# Mutations in a minibinder against a short-chain alcohol dehydrogenase

The target is a short-chain alcohol dehydrogenase from Gammaproteobacteria.

Target sequence: MISKTPVSLITGASRGIGRAAALHLAKAGHELILIARDLTALEQVQMECQALGALVCIHAVDLTDRDAVTALFRQIHTALQDKALSHLVHCAGQMQDSLLAMTRLTDMDKLLALNVGATVQLCQLASKLMLRHKAGHLLLLSSKVAEAGSAGQAVYAATKGAVSALVKSLAKELGPSGIRVNAVAPGFIETDLTAHYNEDKKQQLIQNISLRRLGQAEEVAAAIRFLCSTDARYITGHILAVDGGFSL

Starting binder sequence: MVKVTKDKTLEKDEKEAIKVFSKYLDKEWTKEEQDKILEEMKKFAEKKGYKVLRALKPNKNLVGVVIKDKKGRKVTFHIQKGGGIRFSVISA

The predicted pose of the binder on its target:
């Protein structure tokens, strides 16, 4: 079957892994729908993807606002007409460092709402668009800490464990409808979030990484691009670690 | 996906932009030259009746402006060194 131009919806698209995924999928010939909160940052990524030849639209949306997300997907449905949504690439999320004794439950509620609640709603709405075509792909971001744990990240690790569980359950549920469900689980990636670690802490992390370096957002995005390619058509229910061999 | 549709006015303005700005495709761009190119792009767009919303320098090889046409459509107008000059409609 000759594939049509894939349409990929990318959340968290204004920076980090999401931006890198947008650039990789633009190079791969995808049409793009980019979602993040920062409109100006989205406009820059849009322009970069357009310069690569992609058709790109953007939406500045708070993913914890369920009514706004519902309205967004009605707008996307109308804009797609008879086209299929090929991939949801859900890169939006937030990390949280807090010892258990110091964890504020209001901060926990916010993290759960974004990392778990918004993920469920996005999967629900995106799969509805995919079911009418009996084809699609949900690609989520888990984390290495979901399996390994990390002191001072208990609530964050729990939310990423929930994402991993969603992948396994939804792959079984949606596979008969031609919808694949996977995740990438990044290890330690050089981002603005890790820029505040002092050099001693970075060296400690690196000693536990087999490749003896932090990863780059572009390296995670390359794995995302592979999972979104036709070469990955028999891969579902999988959580792909992109972690340089990180272990403790 | 929002369809990117250019009418005859946008196509005419894009062709004229290509004529005016192609001289920058083969030049080295310093930061100062990117700023000069952006100012010329803003003036070009304003002369054609567009409203300039933002000027962007996403990387050393790419400059562009987000503009609004008379119909209220958002358009990106960019120059990619080594890649060309384009108007791209961002339809509602």

Nothing here has been measured: all structures and effects on binding are computed predictions.

## The face opposite target M47

Step 1 combines K57→Q and P58→K in the binder. Loop residue K57 only grazes target Q44, while P58 rests against target M47 and E48. The pair is expected to weaken binding greatly, and the starting design is retained. The variant cannot be placed reliably on the target. Losing a rigid proline that covers a methionine is a plausible cause, but the two mutations are not separated.

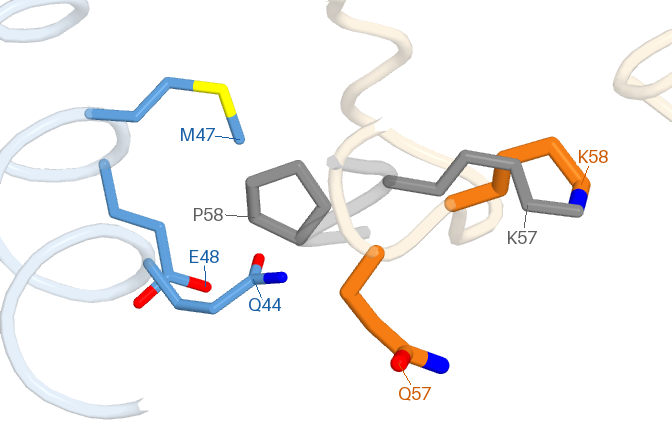
K57→Q and P58→K near target Q44, M47 and E48, with old side chains in gray, new ones in orange and target residues in blue. Throughout, dashed lines are the polar contacts of just the one model drawn; the text counts only contacts that most of the models share.

Step 2 is H78→F, in the binder's third strand, where the histidine lies against target M47, Q50 and A51. Predicted affinity goes up, and this becomes the best design so far. F78 touches the same residues, so the gain probably comes from a less polar ring better suited to methionine and alanine.

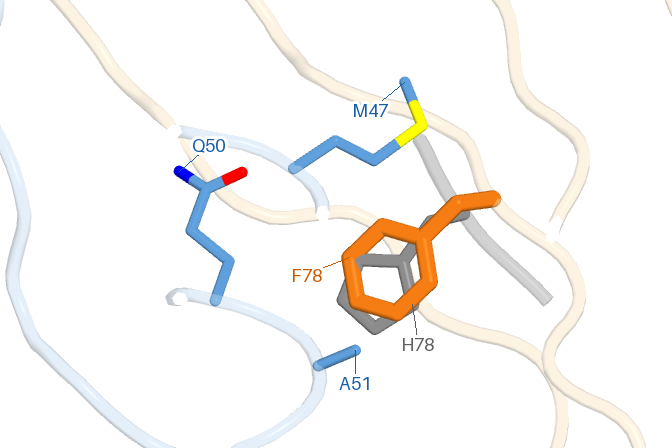
H78→F beside target M47, Q50 and A51.

Step 3 introduces L62→Y in the second strand, replacing a leucine that contacts target M47, E48 and A51. After this mutation, predicted affinity is much lower, and the leucine stays. No dependable binding mode emerges. The site may fit a compact aliphatic side chain but not a rigid ring bearing a polar group.

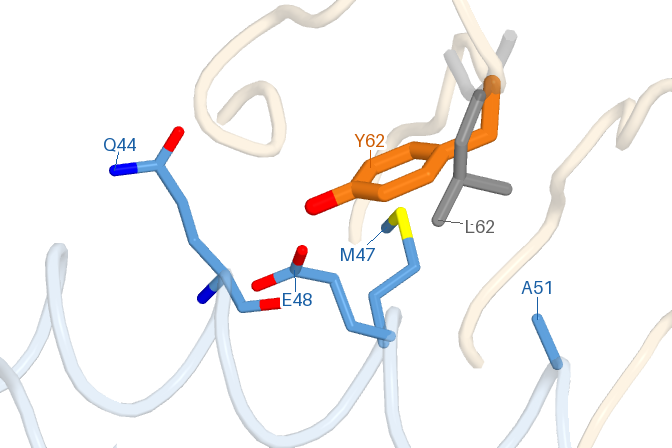
L62→Y, laid onto the earlier design's pose, with target Q44, M47, E48 and A51.

Step 4 pairs L56→R with P58→D. First-strand L56 lies along target E43, Q44 and M47, and P58 meets Q44, M47 and E48. According to the structural model, the pair sharply decreases binding, so it is discarded. The variant's position on the target is uncertain. Both mutations put charges where nonpolar side chains covered M47, and the aspartate could also repel target E48.

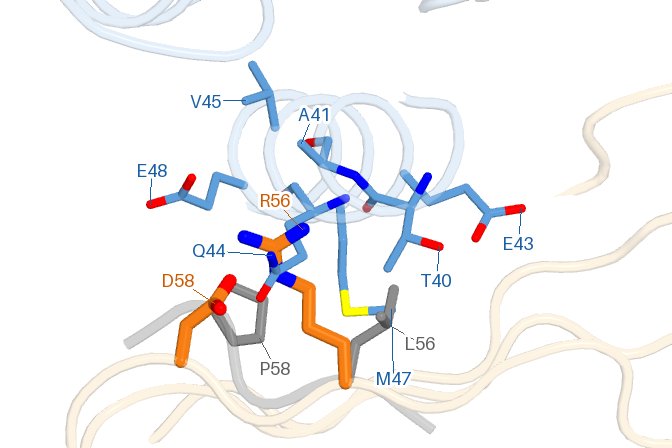
L56→R and P58→D, laid onto the earlier design's pose, with target residues including E43, Q44, M47 and E48.

## The chain ends and the edges of the sheet

Step 5 makes V2→F near the N-terminus and Q80→D in the third strand. V2 only brushes target L55, and Q80 does the same to target A51. The variant is a keeper, predicted to bind better, and becomes the best design so far. F2 reaches target E31, L55 and C57, and D80 settles against A51. Binder M1 trades target L55 and V56 for A79. The larger nonpolar surface of F2 may help, as may the fit of the shorter aspartate, but neither is tested alone.

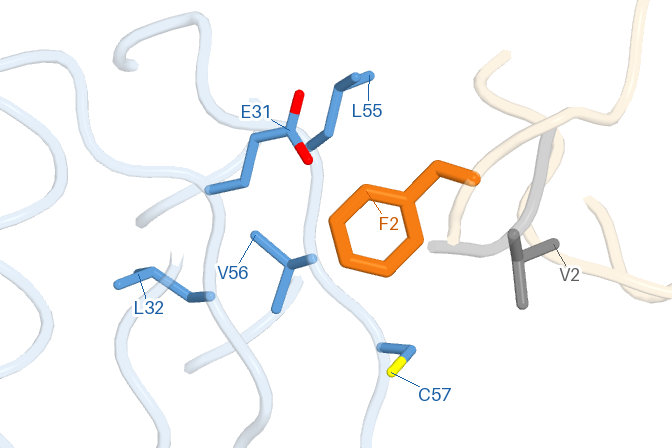
V2→F with target E31, L32, L55, V56 and C57.

Step 6 is A92→Q at the binder's C-terminus, where the alanine has no persistent contact with the target. The mutation is likely a wash for predicted binding and is not kept. Q92 just reaches target Q75, apparently too lightly to matter.

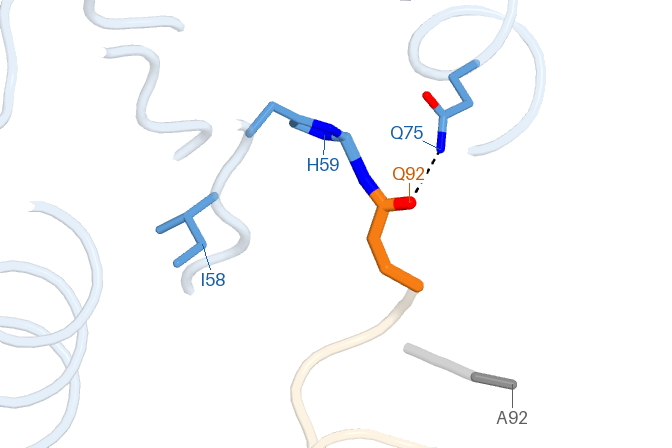
A92→Q, with the old binder laid onto the new pose, near target I58, H59 and Q75.

Step 7 combines F2→Y and L56→K. F2 sits against target E31, L55 and C57, and L56 against target E43, Q44 and M47. Together they are expected to weaken binding severely, and both are dropped. The model finds no convincing arrangement for the complex. As in step 4, a long, charged side chain replaces L56, which casts suspicion on that position without clearing the tyrosine.

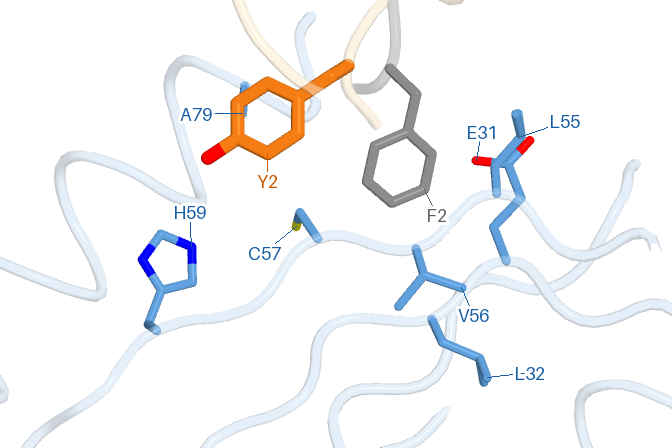
F2→Y with target residues including E31, L55, C57 and A79.

Step 8 introduces I90→T in the fourth strand, where the isoleucine makes only glancing contact with target Q46, Q50 and V56. Predicted affinity rises, and T90 joins the best design so far. The threonine packs against Q46. A smaller, more polar side chain that is still β-branched may suit the glutamine while preserving the strand.

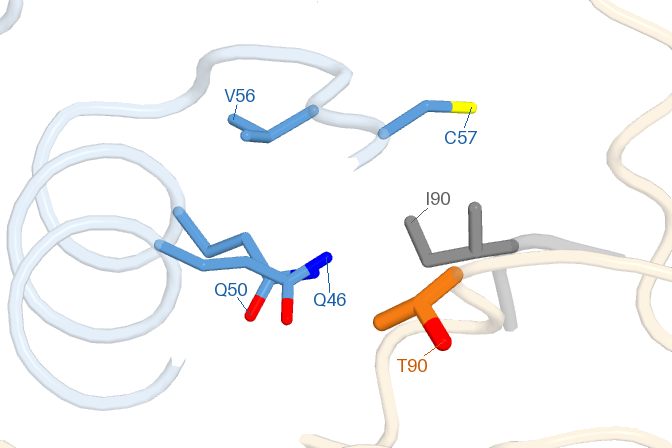
I90→T with target Q46, Q50, V56 and C57.

## The 56–64 segment and the N-terminal patch

Step 9 changes adjacent second-strand residues, V63→R and G64→D, each of which lightly touches target M47. After these mutations, modelled affinity is far lower, and neither is retained. No credible docked position is found. The slight original contacts do not explain so large a loss. The added bulk and charge may crowd M47 or disturb the binder's own fold.

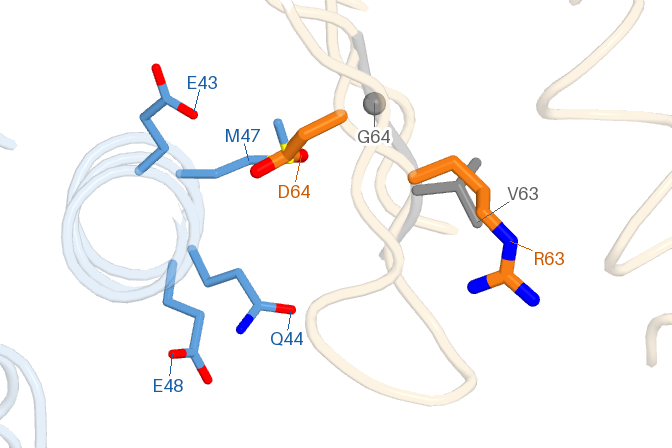
V63→R and G64→D, laid onto the earlier design's pose, with target E43, Q44, M47 and E48.

Step 10 pairs P58→L with L62→H. Both original residues contact target M47 and E48, and L62 also reaches A51. According to the structural model, binding decreases greatly, so the best design so far is unchanged. The binding mode is again unresolved. Histidine, like the tyrosine of step 3, brings a polar ring to position 62, although the loss of proline may contribute too.

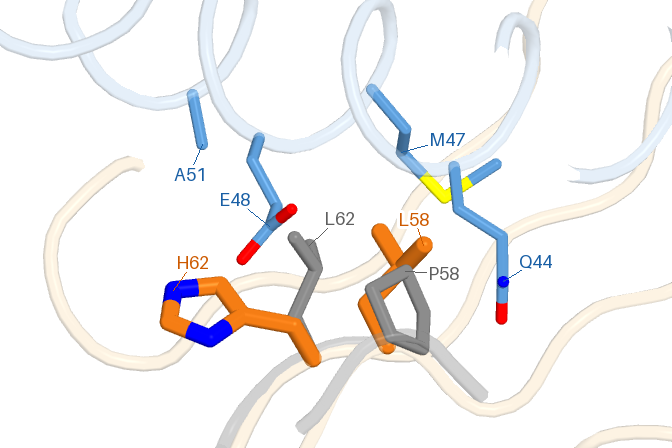
P58→L and L62→H, laid onto the earlier design's pose, with target Q44, M47, E48 and A51.

Step 11 makes F2→Y alone. F2 now spreads over target V7, E31, L32, I33, L55 and C57. The variant shows no real gain or loss in predicted binding, and phenylalanine stays. Y2 shifts to target I33, C57 and A79, suggesting that this patch accepts either ring. This points to L56→K as the main liability in step 7, although that design lacked T90.

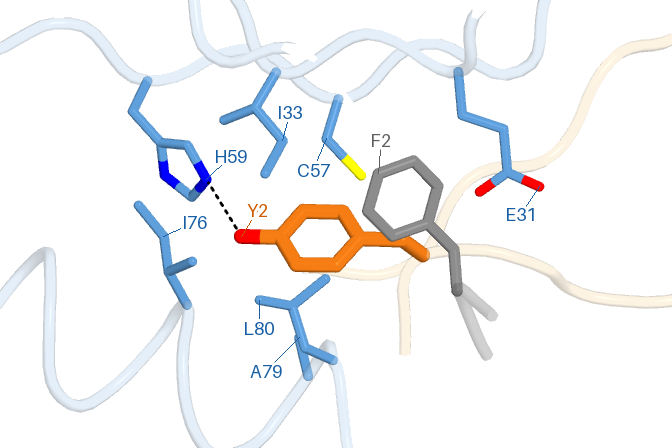
F2→Y with target residues including E31, I33, C57 and A79.

Step 12 combines L56→F and D80→K. L56 contacts target E43, Q44 and M47, and D80 contacts target A51. The pair is likely a major setback for predicted affinity and is rejected. F56 keeps the leucine's partners and adds target T40, while K80 stays against A51 and hydrogen-bonds to its backbone. Binder M1 gains target V7 and L80, but F2 loses V7 and P58 loses M47. The bulkier ring may lift the neighboring loop off the methionine, at a cost the added contacts do not repay.

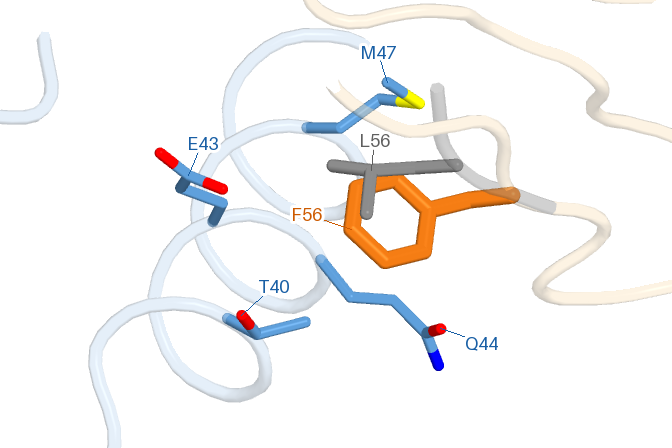
L56→F with target T40, E43, Q44 and M47.

Step 13 introduces F2→L and P58→A. F2 covers the patch around target I33 and C57, and P58 touches target M47 and E48. The mutations are expected to weaken binding and are not carried forward. L2 retains only target V7, I33 and C57. A58 gives up the proline's packing and forms a backbone hydrogen bond to target Q44. Binder L56 loses Q44, while S88 gains a hydrogen bond to target Q50. Reduced packing at either mutated site could account for the decline.

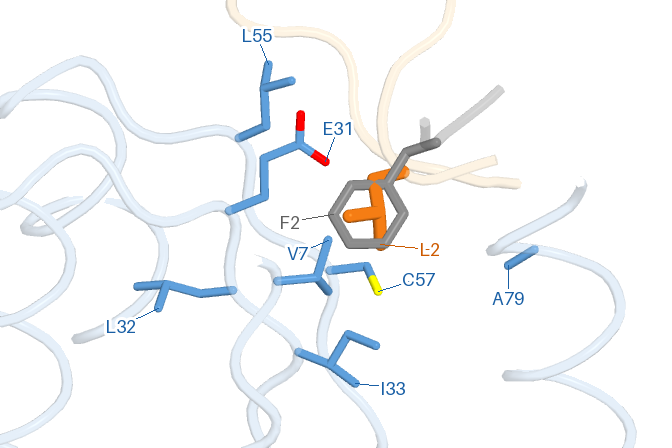
F2→L with target residues including V7, E31, I33, L55 and C57.

Step 14 pairs L56→F with K57→L. L56 lies along target E43, Q44 and M47, and K57 skims Q44. Predicted affinity drops steeply, and the pair is set aside. F56 again adds target T40, and L57 makes no lasting contact. Binder P58 once more loses M47, and S88 comes away from target Q50. The resemblance to step 12 implicates the phenylalanine, though it is never tested alone.

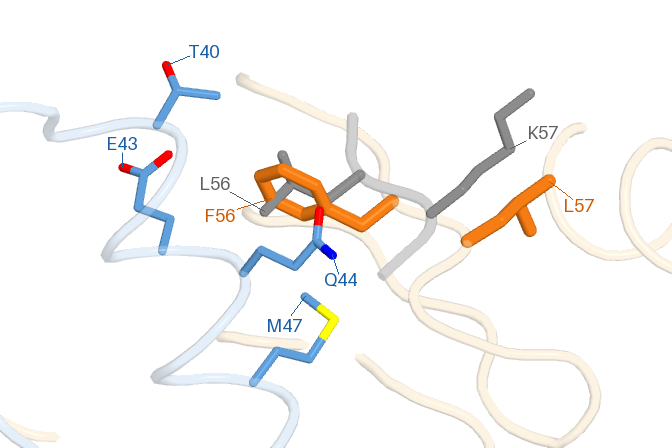
L56→F and K57→L with target T40, E43, Q44 and M47.

## The polar margins of the interface

Step 15 combines T76→N in the third strand with S88→V in the fourth. T76 rests on target M47 and hydrogen-bonds to target Q50, which S88 also touches. After these mutations, predicted affinity is much higher, making this the best design so far. N76 hydrogen-bonds to both Q46 and Q50 of the target while staying against M47, and V88 packs on Q50. Binder N59 gains a hydrogen bond to target E48, though L56 loses M47. The asparagine amide, both donor and acceptor, is well suited to bridging glutamines, and valine may steady the strand. Their separate contributions are unknown.

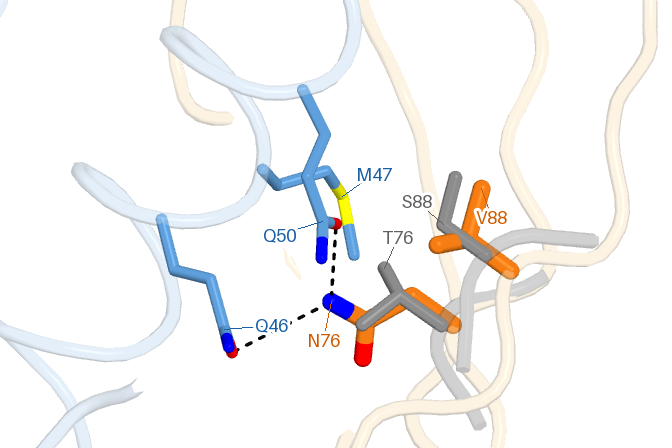
T76→N and S88→V with target Q46, M47 and Q50.

Step 16 makes K74→E and V88→I. Third-strand K74 forms a salt bridge with target E43, and V88 lies against target Q50. According to the structural model, the pair decreases binding, so both are dropped. E74 puts a negative charge close to E43, I88 still contacts Q50, and binder R54 loses target T40. Replacing attraction with repulsion is the likelier cause, although the isoleucine is not ruled out.

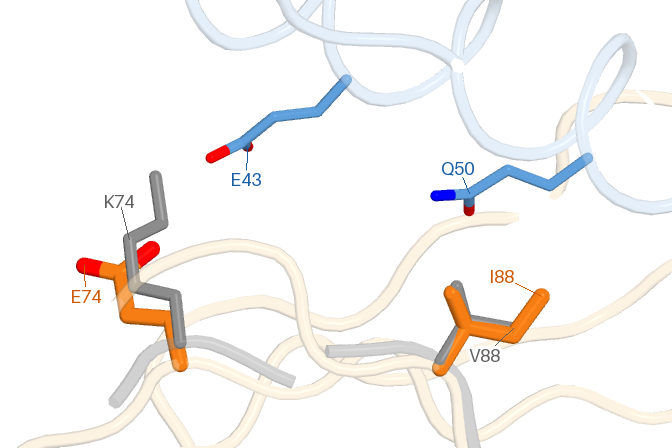
K74→E and V88→I with target E43 and Q50.

Step 17 is V4→P in the N-terminal loop, where the valine by now has no consistent contact with the target. The variant is predicted to bind about as well as before and is not adopted. P4 also makes no sustained contact, which probably explains the lack of effect.

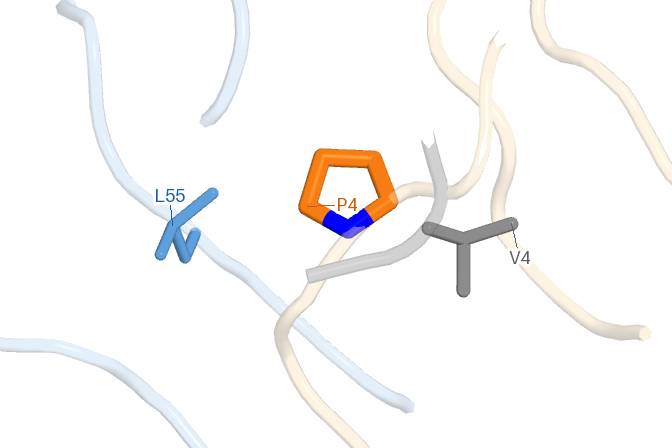
V4→P near target L55.

## The interface as a whole

The best design overall is that of step 15, carrying V2→F, T76→N, H78→F, Q80→D, S88→V and I90→T. It is predicted to bind far better than the starting design, with a confidently modelled interface.

Final binder sequence: MFKVTKDKTLEKDEKEAIKVFSKYLDKEWTKEEQDKILEEMKKFAEKKGYKVLRALKPNKNLVGVVIKDKKGRKVNFFIDKGGGIRFVVTSA

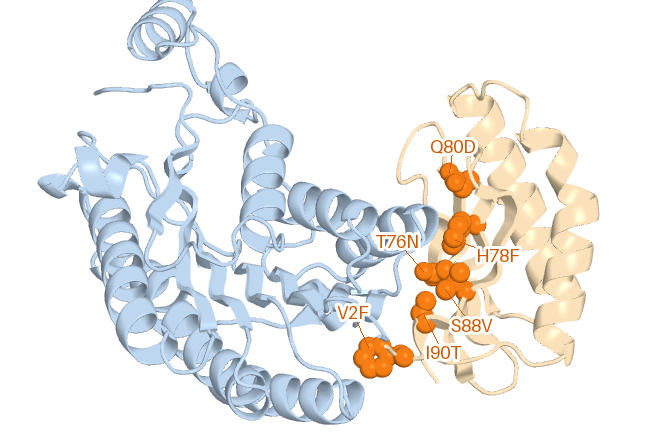
The final complex, with the target in pale blue, the binder in pale orange and side chains that differ from the start as orange spheres.

The predictions favor a close-fitting nonpolar cover over target M47 and A51, supplied by binder P58, L62 and F78, with L56 alongside on target E43 and Q44. Phenylalanine does better than histidine at 78, but position 62 favors leucine over the polar rings tried. Every variant that replaces L56 or P58 fares worse, though each also carries another mutation.

Around this center, the predictions favor matched polar groups. Binder R54 and K74 supply positive charge to target E43, N59 hydrogen-bonds to target E48, N76 bridges target Q46 and Q50, and R86 bonds to the Q50 backbone. Compact side chains serve at the edges, as with D80, V88 and T90. At the N-terminus, M1 and an aromatic residue at position 2 cover target I33, C57 and A79, while the mutations tried at 4 and 92 make little difference.

The changes the predictions argue against are added charge or bulk at binder positions 56 and 62–64, loss of the proline at 58, and an acidic side chain facing target E43. Extra contacts appear to be worth little if they disturb the fit around target M47.